Scientist: The target is a RidA family protein from Paraburkholderia: MEQSMRYSALGSLTSPKTKQRDNNPTIRPKLRWLMMSGNAHLLSSKRISTSIEEQSENVWRSTIDALEKAGMTVHDIVKVTQYLKLEEHIPLYSAIRDKYLEGAMPASTLLVVPHLDPSSRLVDVEIIAAKDDLEFSTKQ

The starting design is a 78-residue minibinder: MPLTLKEQVIEMLKELDKRKPSAPPDEPLRLRVPVENEDLDTIFEAIDAYWEYKKDNPGVNVVLIWLEDGYLWVELVN

Structure prediction before any mutation:
């Protein structure tokens, strides 16, 4: 159908005529920046999981959903800042995170902090993502 | 009188946050302000504004920021 497969790659194939432009602002990449805090899913639940596994899965699924709504993927993540309440949770949290990152290697900071909500939150994740979108425009 | 860019972004976030409960789910929640420079310093000032605003407004979880045609755009993503 449609151009087979990877329209973003095929989009660059339509560029022979545009490769001659210099400093043309209408065809330069548009860099969009996404900032995310991962606590929204926790606010809506009265039964907060006591499991680092479930909390880590929920945080990363929420992250993926937000990226997709913004037209991004995990490969667009530039920086991840991660807060864990317990040091012993680092290995399992990290394995779950790495599963969702699918080989992406953003800049990563992980801190163990004494003051997350101890009865309900074991992990918090903040991200910054950025994407060059040649076709994004608000047409103003 | 003149708000700094950071203050302007915070005001945009307040307004977008106010609109969010009534917004149709398929319509983007976005605002823009003119800027004199389309550079990374402008983006980072807007990012600083987001983190400052979020400290007191935990319901603003996902924000998209970009520069286009002399404007800084801010959008809430749900």
């Amino acid at each position: 159908m449609e151009q087979s497969m990877r329209y973003s790659a095929l989009g660059s194939l339509t560029s022979p005529k545009t490769k001659q432009r210099d400093n043309n602002p209408t065809i330069r990449p548009k860099l969009r920046w996404l900032m995310m805090s991962g606590n929204a899913h926790l606010l809506s639940s009265k039964r907060i999981s006591t499991s680092i596994e479930e909390q880590s899965e929920n945080v990363w699924r929420s992250t993926i959903d937000a990226l997709e709504k913004a037209g991004m993927t995990v490969h667009d993540i530039v920086k991840v800042t991660q807060y864990l309440k317990l040091e012993e949770h680092i290995p399992l949290y990290s394995a779950i995170r790495d599963k969702y990152l699918e080989g992406a290697m953003p800049a990563s900071t992980l801190l163990v902090v004494p003051h997350l909500d101890p009865s309900s939150r074991l992990v918090d994740v903040e991200i910054i993502a950025a994407k060059d979108d040649l076709e994004f425009s608000t047409k103003q | 009188m003149p708000l700094t860019l950071k203050e302007q972004v915070i005001e945009m976030l307040k307004e977008l946050d106010k609109r969010k409960p009534s917004a149709p789910p398929d319509e983007p929640l976005r605002l823009r302000v003119p800027v004199e420079n389309e550079d990374l310093d402008t983006i980072f000032e807007a990012i600083d504004a987001y983190w400052e605003y979020k400290k007191d407004n935990p319901g603003v979880n996902v924000v998209l920021i970009w520069l286009e045609d002399g404007y800084l755009w801010v959008e809430l993503v749900n």

Where do they meet?

Colleague: The binder's second strand pairs with the target strand around Trp33 and Met35, while its second helix covers those two side chains. Target Arg28, Lys30 and Lys69 border the site. All structures and binding effects here are model predictions, so experiments might show something different. Each design is compared with the template, the best design so far, and its edits carry forward only if it improves on that.

Scientist: What does W66N do?

Colleague: It is predicted to be damaging. Asparagine still touches target Arg32, in a shifted pose, but probably offers the arginine less surface than tryptophan's broad ring.

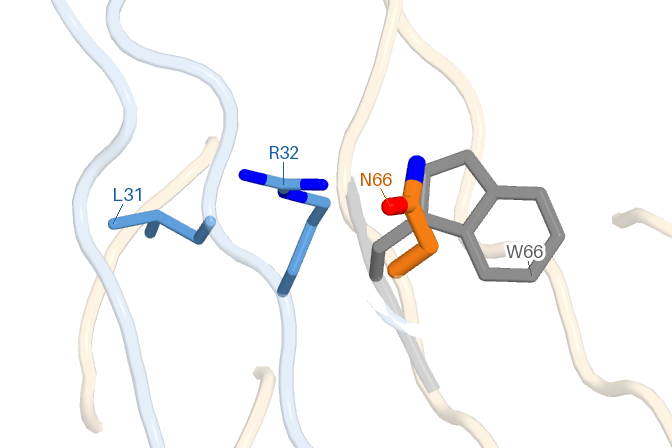
W66N beside target Leu31 and Arg32, with the old side chain gray, the new one orange and target residues blue. Here and below, any dashes link polar atoms that lie close in one sampled model; the discussion ignores those that don't recur across predictions.

Scientist: And E68T?

Colleague: This too is predicted to be damaging. The strand's salt bridge to target Lys30 becomes a hydrogen bond. Binder Lys54 gains a hydrogen bond to target Ser37, apparently too little to replace the charge pairing.

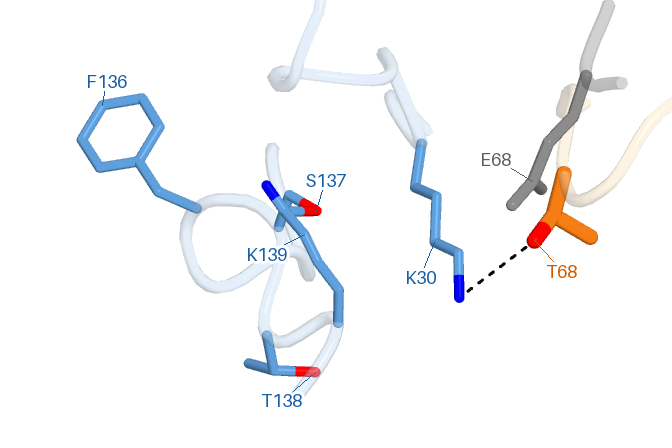
E68T with target Lys30 and Phe136.

Scientist: What about E38H/L64G?

Colleague: The pair is predicted to be severely damaging, and no reliable pose emerges. It removes both a loop's salt bridge to target Arg28 and the strand leucine resting on target Leu34. Either loss could matter.

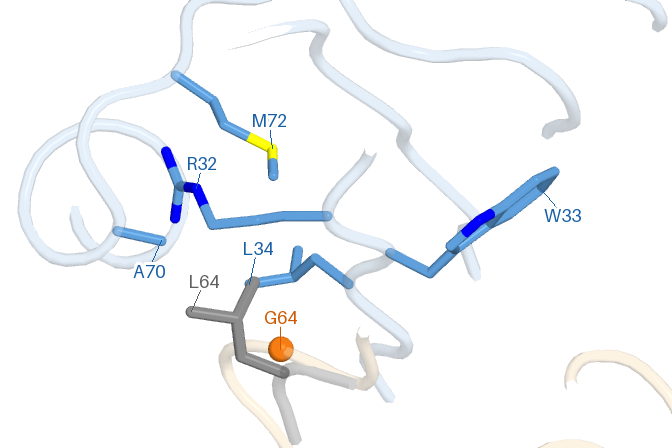
L64G near target Leu34, Ala70 and Met72.

Scientist: How does L64A fare?

Colleague: It is predicted to be very damaging, again without a dependable pose. Shortening this side chain is enough by itself, presumably because a methyl group cannot fill the space beside target Leu34.

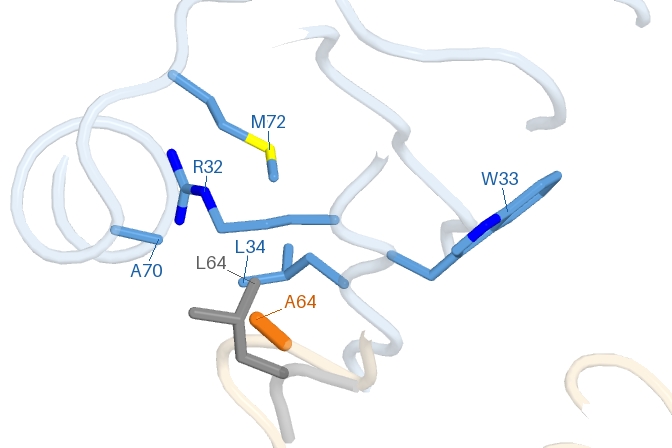
L64A near target Leu34, Ala70 and Met72.

Scientist: And V62S?

Colleague: That is predicted to be tolerated, with no real change, so the template stays. Valine touches target Leu34, Met36 and Ala66, whereas serine keeps only Met36. A new backbone hydrogen bond from binder Glu38 to target Arg28 may compensate.

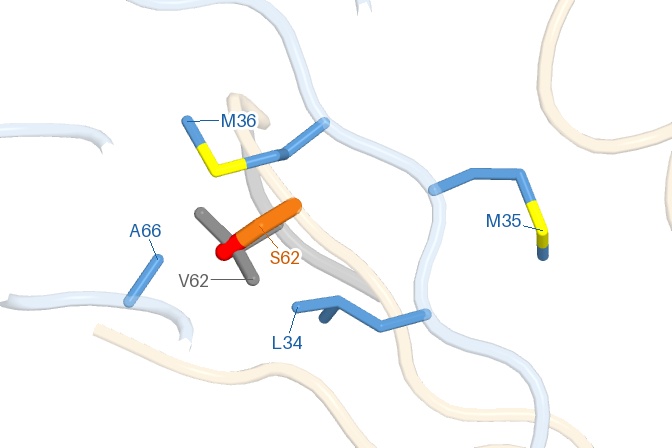
V62S with target Leu34, Met36 and Ala66.

Scientist: What happens with W66L?

Colleague: Leucine is predicted to be highly damaging, leaving the binder's placement uncertain. Together with the asparagine result, this suggests that target Arg32 favors a flat aromatic face, which hydrophobicity alone cannot replace.

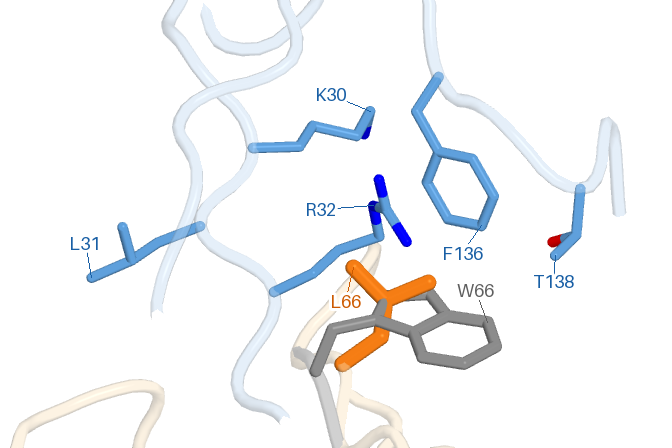
W66L near target Lys30, Leu31 and Arg32.

Scientist: What about N61R?

Colleague: The edit is predicted to be neutral and is not kept. This loop position retains its backbone hydrogen bond with target Ser37 and its contact with Ala40. Arginine also reaches target Asn39 and Leu43, without evident benefit.

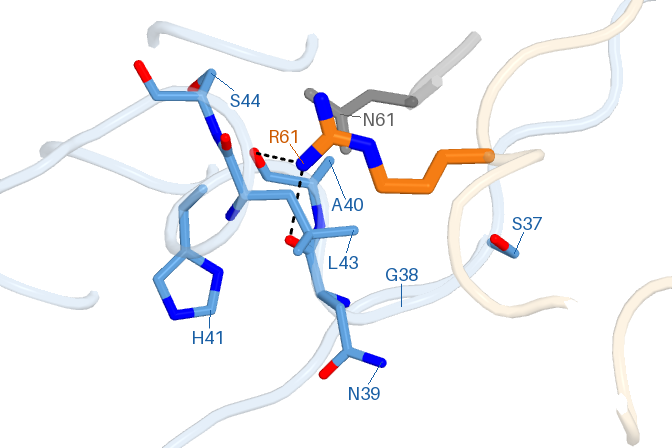
N61R with target Ser37, Asn39, Ala40 and Leu43.

Scientist: And R32I/I65E?

Colleague: Together they are predicted to be severely damaging, with no trustworthy pose. Binder Arg32 has no steady target contact in the template, while binder Ile65 pairs with the backbone of target Trp33 and touches Met35. Burying a charge there is the likelier cause, though neither edit is isolated.

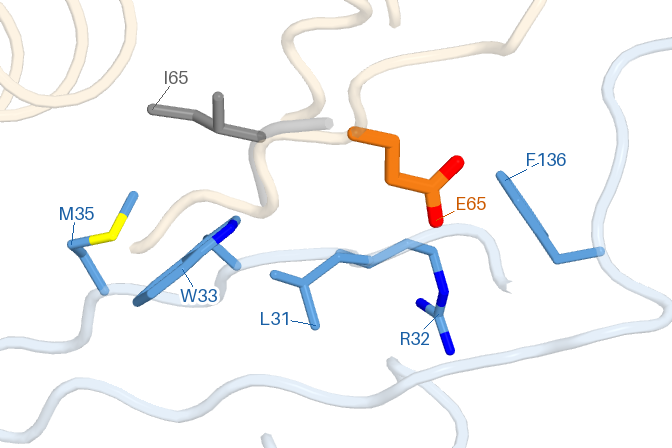
I65E near target Trp33 and Met35.

Scientist: What does I65W do?

Colleague: It is predicted to be damaging. Tryptophan keeps the backbone pairing and target Met35 contact, and adds packing against target Trp33. However, binder Trp51 loses target Met35 and binder Lys54 loses target Ser37, suggesting that the bulk displaces the helix.

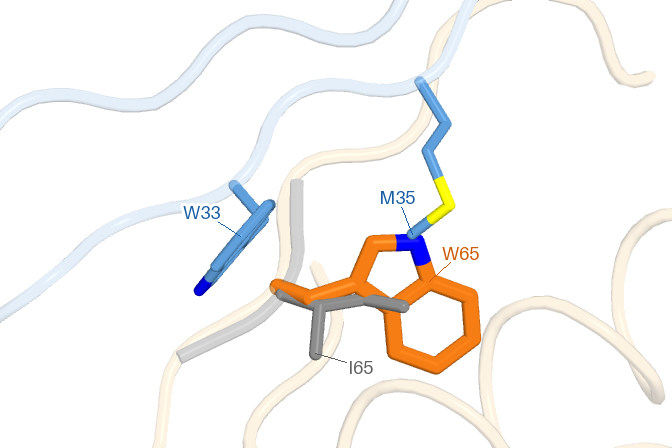
I65W with target Trp33 and Met35.

Scientist: How about W51L?

Colleague: This design is predicted to be very damaging and cannot be placed reliably. From the helix, tryptophan spans target Met35 and Glu126, a stretch that leucine is probably too small to cover.

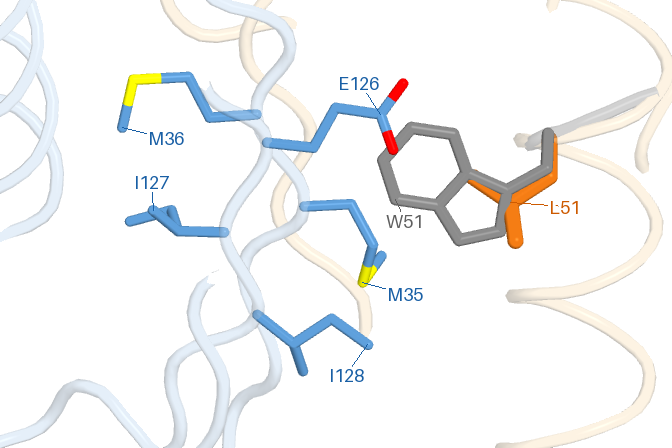
W51L near target Met35, Met36 and Glu126.

Scientist: And I43F?

Colleague: Phenylalanine is predicted to be strongly damaging. Like isoleucine, it meets target Trp33, but the pose moves and binder Ile65 loses target Met35. The larger helix residue may crowd the neighboring strand.

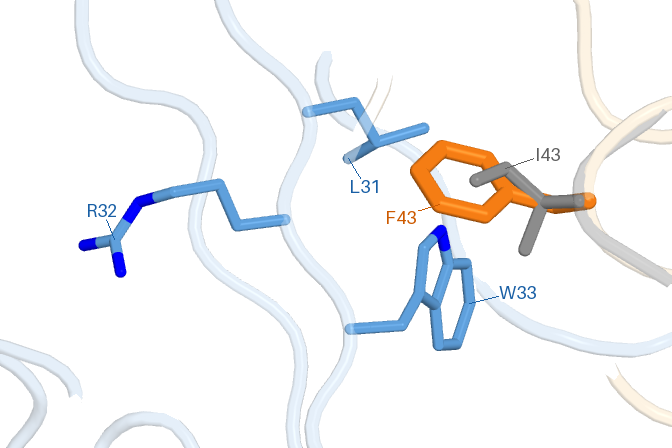
I43F beside target Leu31, Arg32 and Trp33.

Scientist: What about N78Q?

Colleague: It is predicted to be advantageous and joins the template. The terminal residue keeps its backbone hydrogen bond to target Lys69, while the pose shifts and binder Phe44 leaves target Trp33. These contacts do not explain the gain.

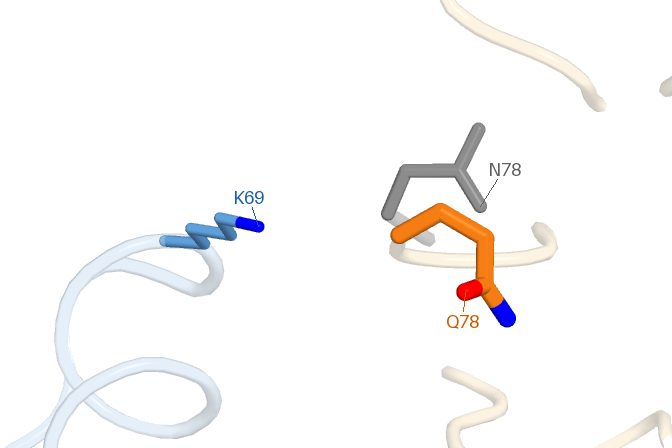
N78Q beside target Lys69.

Scientist: How does Y50L fare?

Colleague: Against the new template, it is predicted to be damaging. Both side chains reach target Met35 from the helix, but an aromatic ring may suit methionine's polarizable sulfur better.

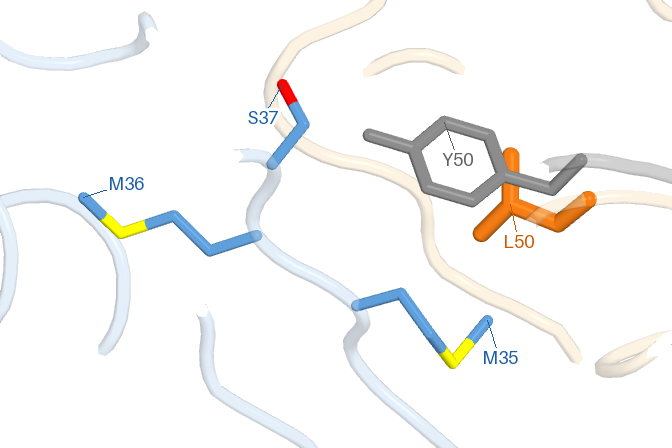
Y50L with target Met35, Met36 and Ser37.

Scientist: And L64D/L67F?

Colleague: The combination is predicted to be severely damaging, with no convincing pose. In the template, binder Leu64 lies against target Leu34 and Ala70, while binder Leu67 only grazes target Lys30. A charge in that hydrophobic patch is a plausible cause, although the phenylalanine may contribute.

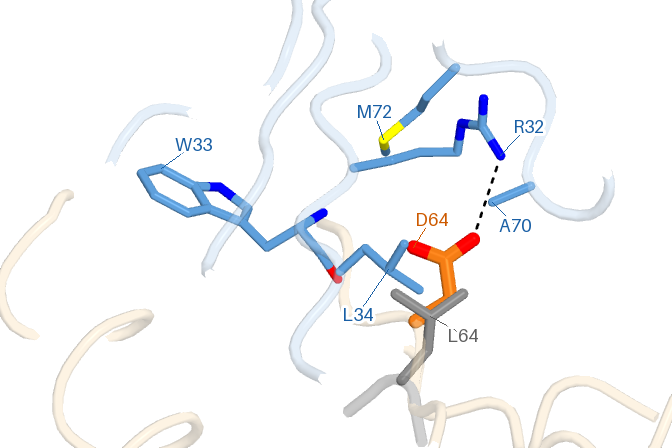
L64D near target Leu34, Ala70 and Met72.

Scientist: What happens with R19Y/V63Y?

Colleague: They are predicted to be highly damaging. Binder position 19, in the first helix, has no steady target contact either way. Binder Tyr63 keeps the backbone pairing with target Met35, but binder Asn61 loses target Ser37 and Ala40. The ring at 63 may pry that loop away, though the edits are not separated.

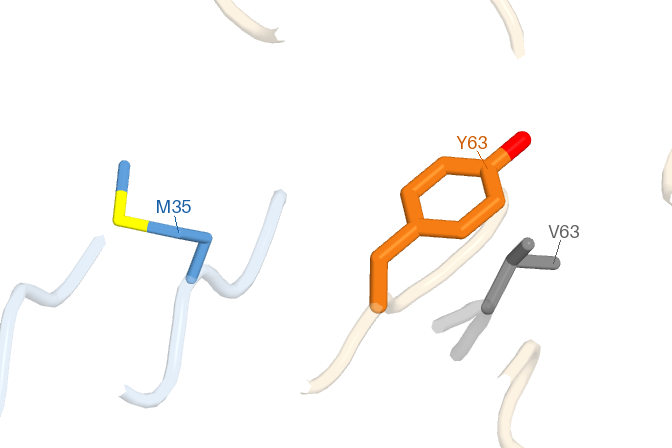
V63Y beside target Met35.

Scientist: What about L67G?

Colleague: It is predicted to be very damaging, and the binder sits differently. Leucine merely brushes target Lys30, and glycine target Arg28, so direct contacts explain little. Glycine's flexibility might destabilize the pairing strand.

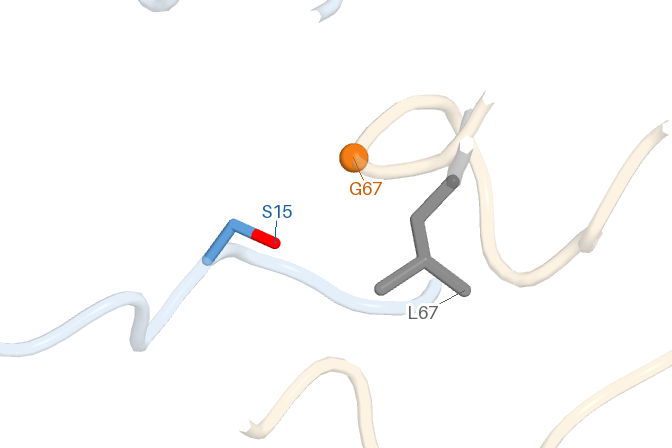
L67G with target Ser15.

Scientist: And R32K/L64A?

Colleague: This pair is predicted to be strongly damaging, with no settled pose. Binder Arg32 has no lasting target contact to lose, whereas binder Leu64 covers target Leu34 and Ala70. L64A behaves similarly alone, so it probably accounts for the result.

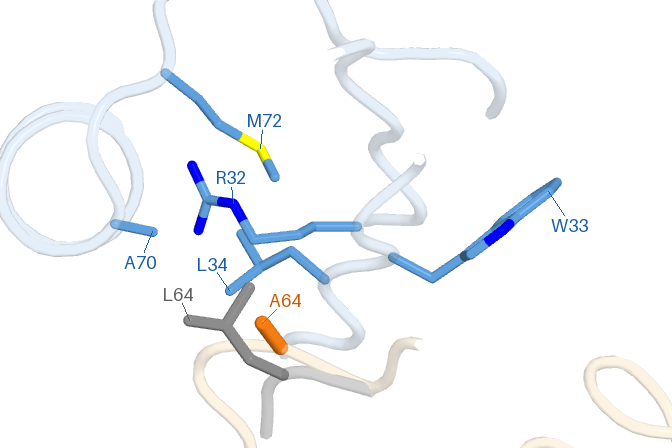
L64A with target Trp33, Leu34 and Ala70.

Scientist: What does Y50F/K54S do?

Colleague: It is predicted to be strongly advantageous, and both edits enter the template. Binder Phe50 keeps target Met35 and adds Ser37, which Lys54 formerly contacted; binder Ser54 only skims target Ser37 and Asn39. Binder Pro58 now meets target Asn39, and binder Val63 packs against target Met35. Trimming the hydroxyl and the long lysine may let the helix settle closer, but neither edit can take the credit alone.

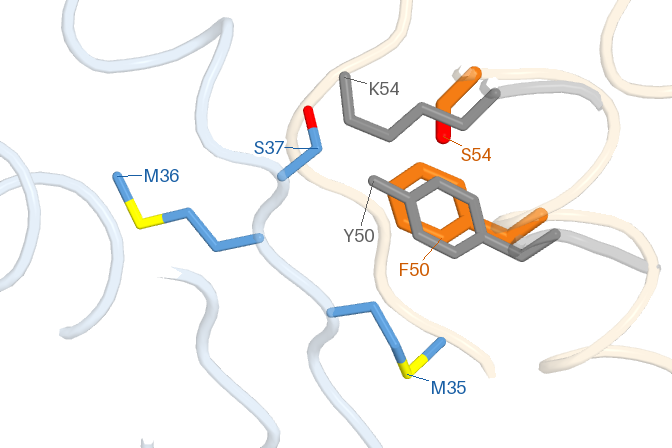
Y50F/K54S with target Met35, Met36 and Ser37.

Scientist: And N61S/V77Y?

Colleague: These loop edits are predicted to be tolerated, without a gain, and are not kept. Serine preserves asparagine's contacts. Tyrosine keeps valine's contact with target Lys69, adds Leu34 and Ala70, and hydrogen bonds to the Ala70 backbone. Meanwhile binder Trp51, Val62 and Leu64 lose target Met35, Ala66 and Ala70 respectively, perhaps cancelling the benefit.

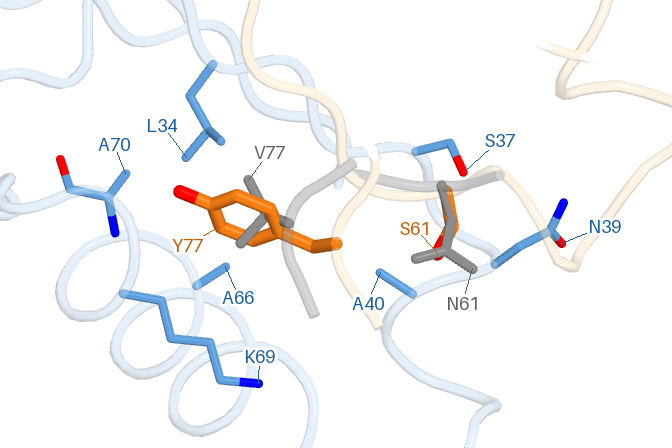
N61S/V77Y with target Leu34, Ser37, Lys69 and Ala70.

Scientist: Which design is best overall?

Colleague: Y50F/K54S/N78Q, which has a confidently modelled interface and is predicted to be strongly advantageous over the start: MPLTLKEQVIEMLKELDKRKPSAPPDEPLRLRVPVENEDLDTIFEAIDAFWEYSKDNPGVNVVLIWLEDGYLWVELVQ

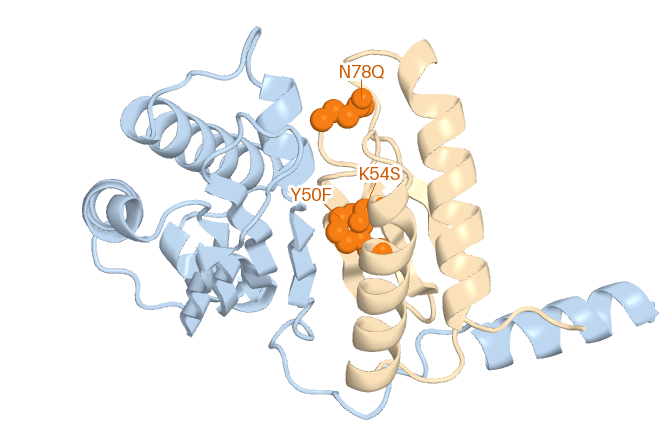
The final complex, with the target pale blue, the binder pale orange and the Y50F/K54S/N78Q side chains as orange spheres.

Scientist: So what does this target want from a binder?

Colleague: The predictions favor backbone pairing from binder positions 61, 63 and 65 to target Ser37, Met35 and Trp33. Along that strand they prefer compact, branched Val63 and Ile65, leucine at 64 against target Leu34 and Ala70, tryptophan at 66 against target Arg32, and glutamate at 68 for target Lys30.

On the binder's helix, they favor Ile43 against target Trp33 and aromatic rings at 50 and 51 over target Met35, with Phe50 and a small Ser54 working best as a pair. Glutamine is preferred at the binder's terminus, for unclear reasons, while positions 61, 62 and 77 allow some variation.

They argue against shrinking binder Leu64, adding bulk at 43 or 65, and putting glycine at 67. Acidic residues at 64 or 65 and a large ring at 63 also look unfavorable, though only from paired edits. Extra contacts seem to offer little when they displace the packing around target Met35.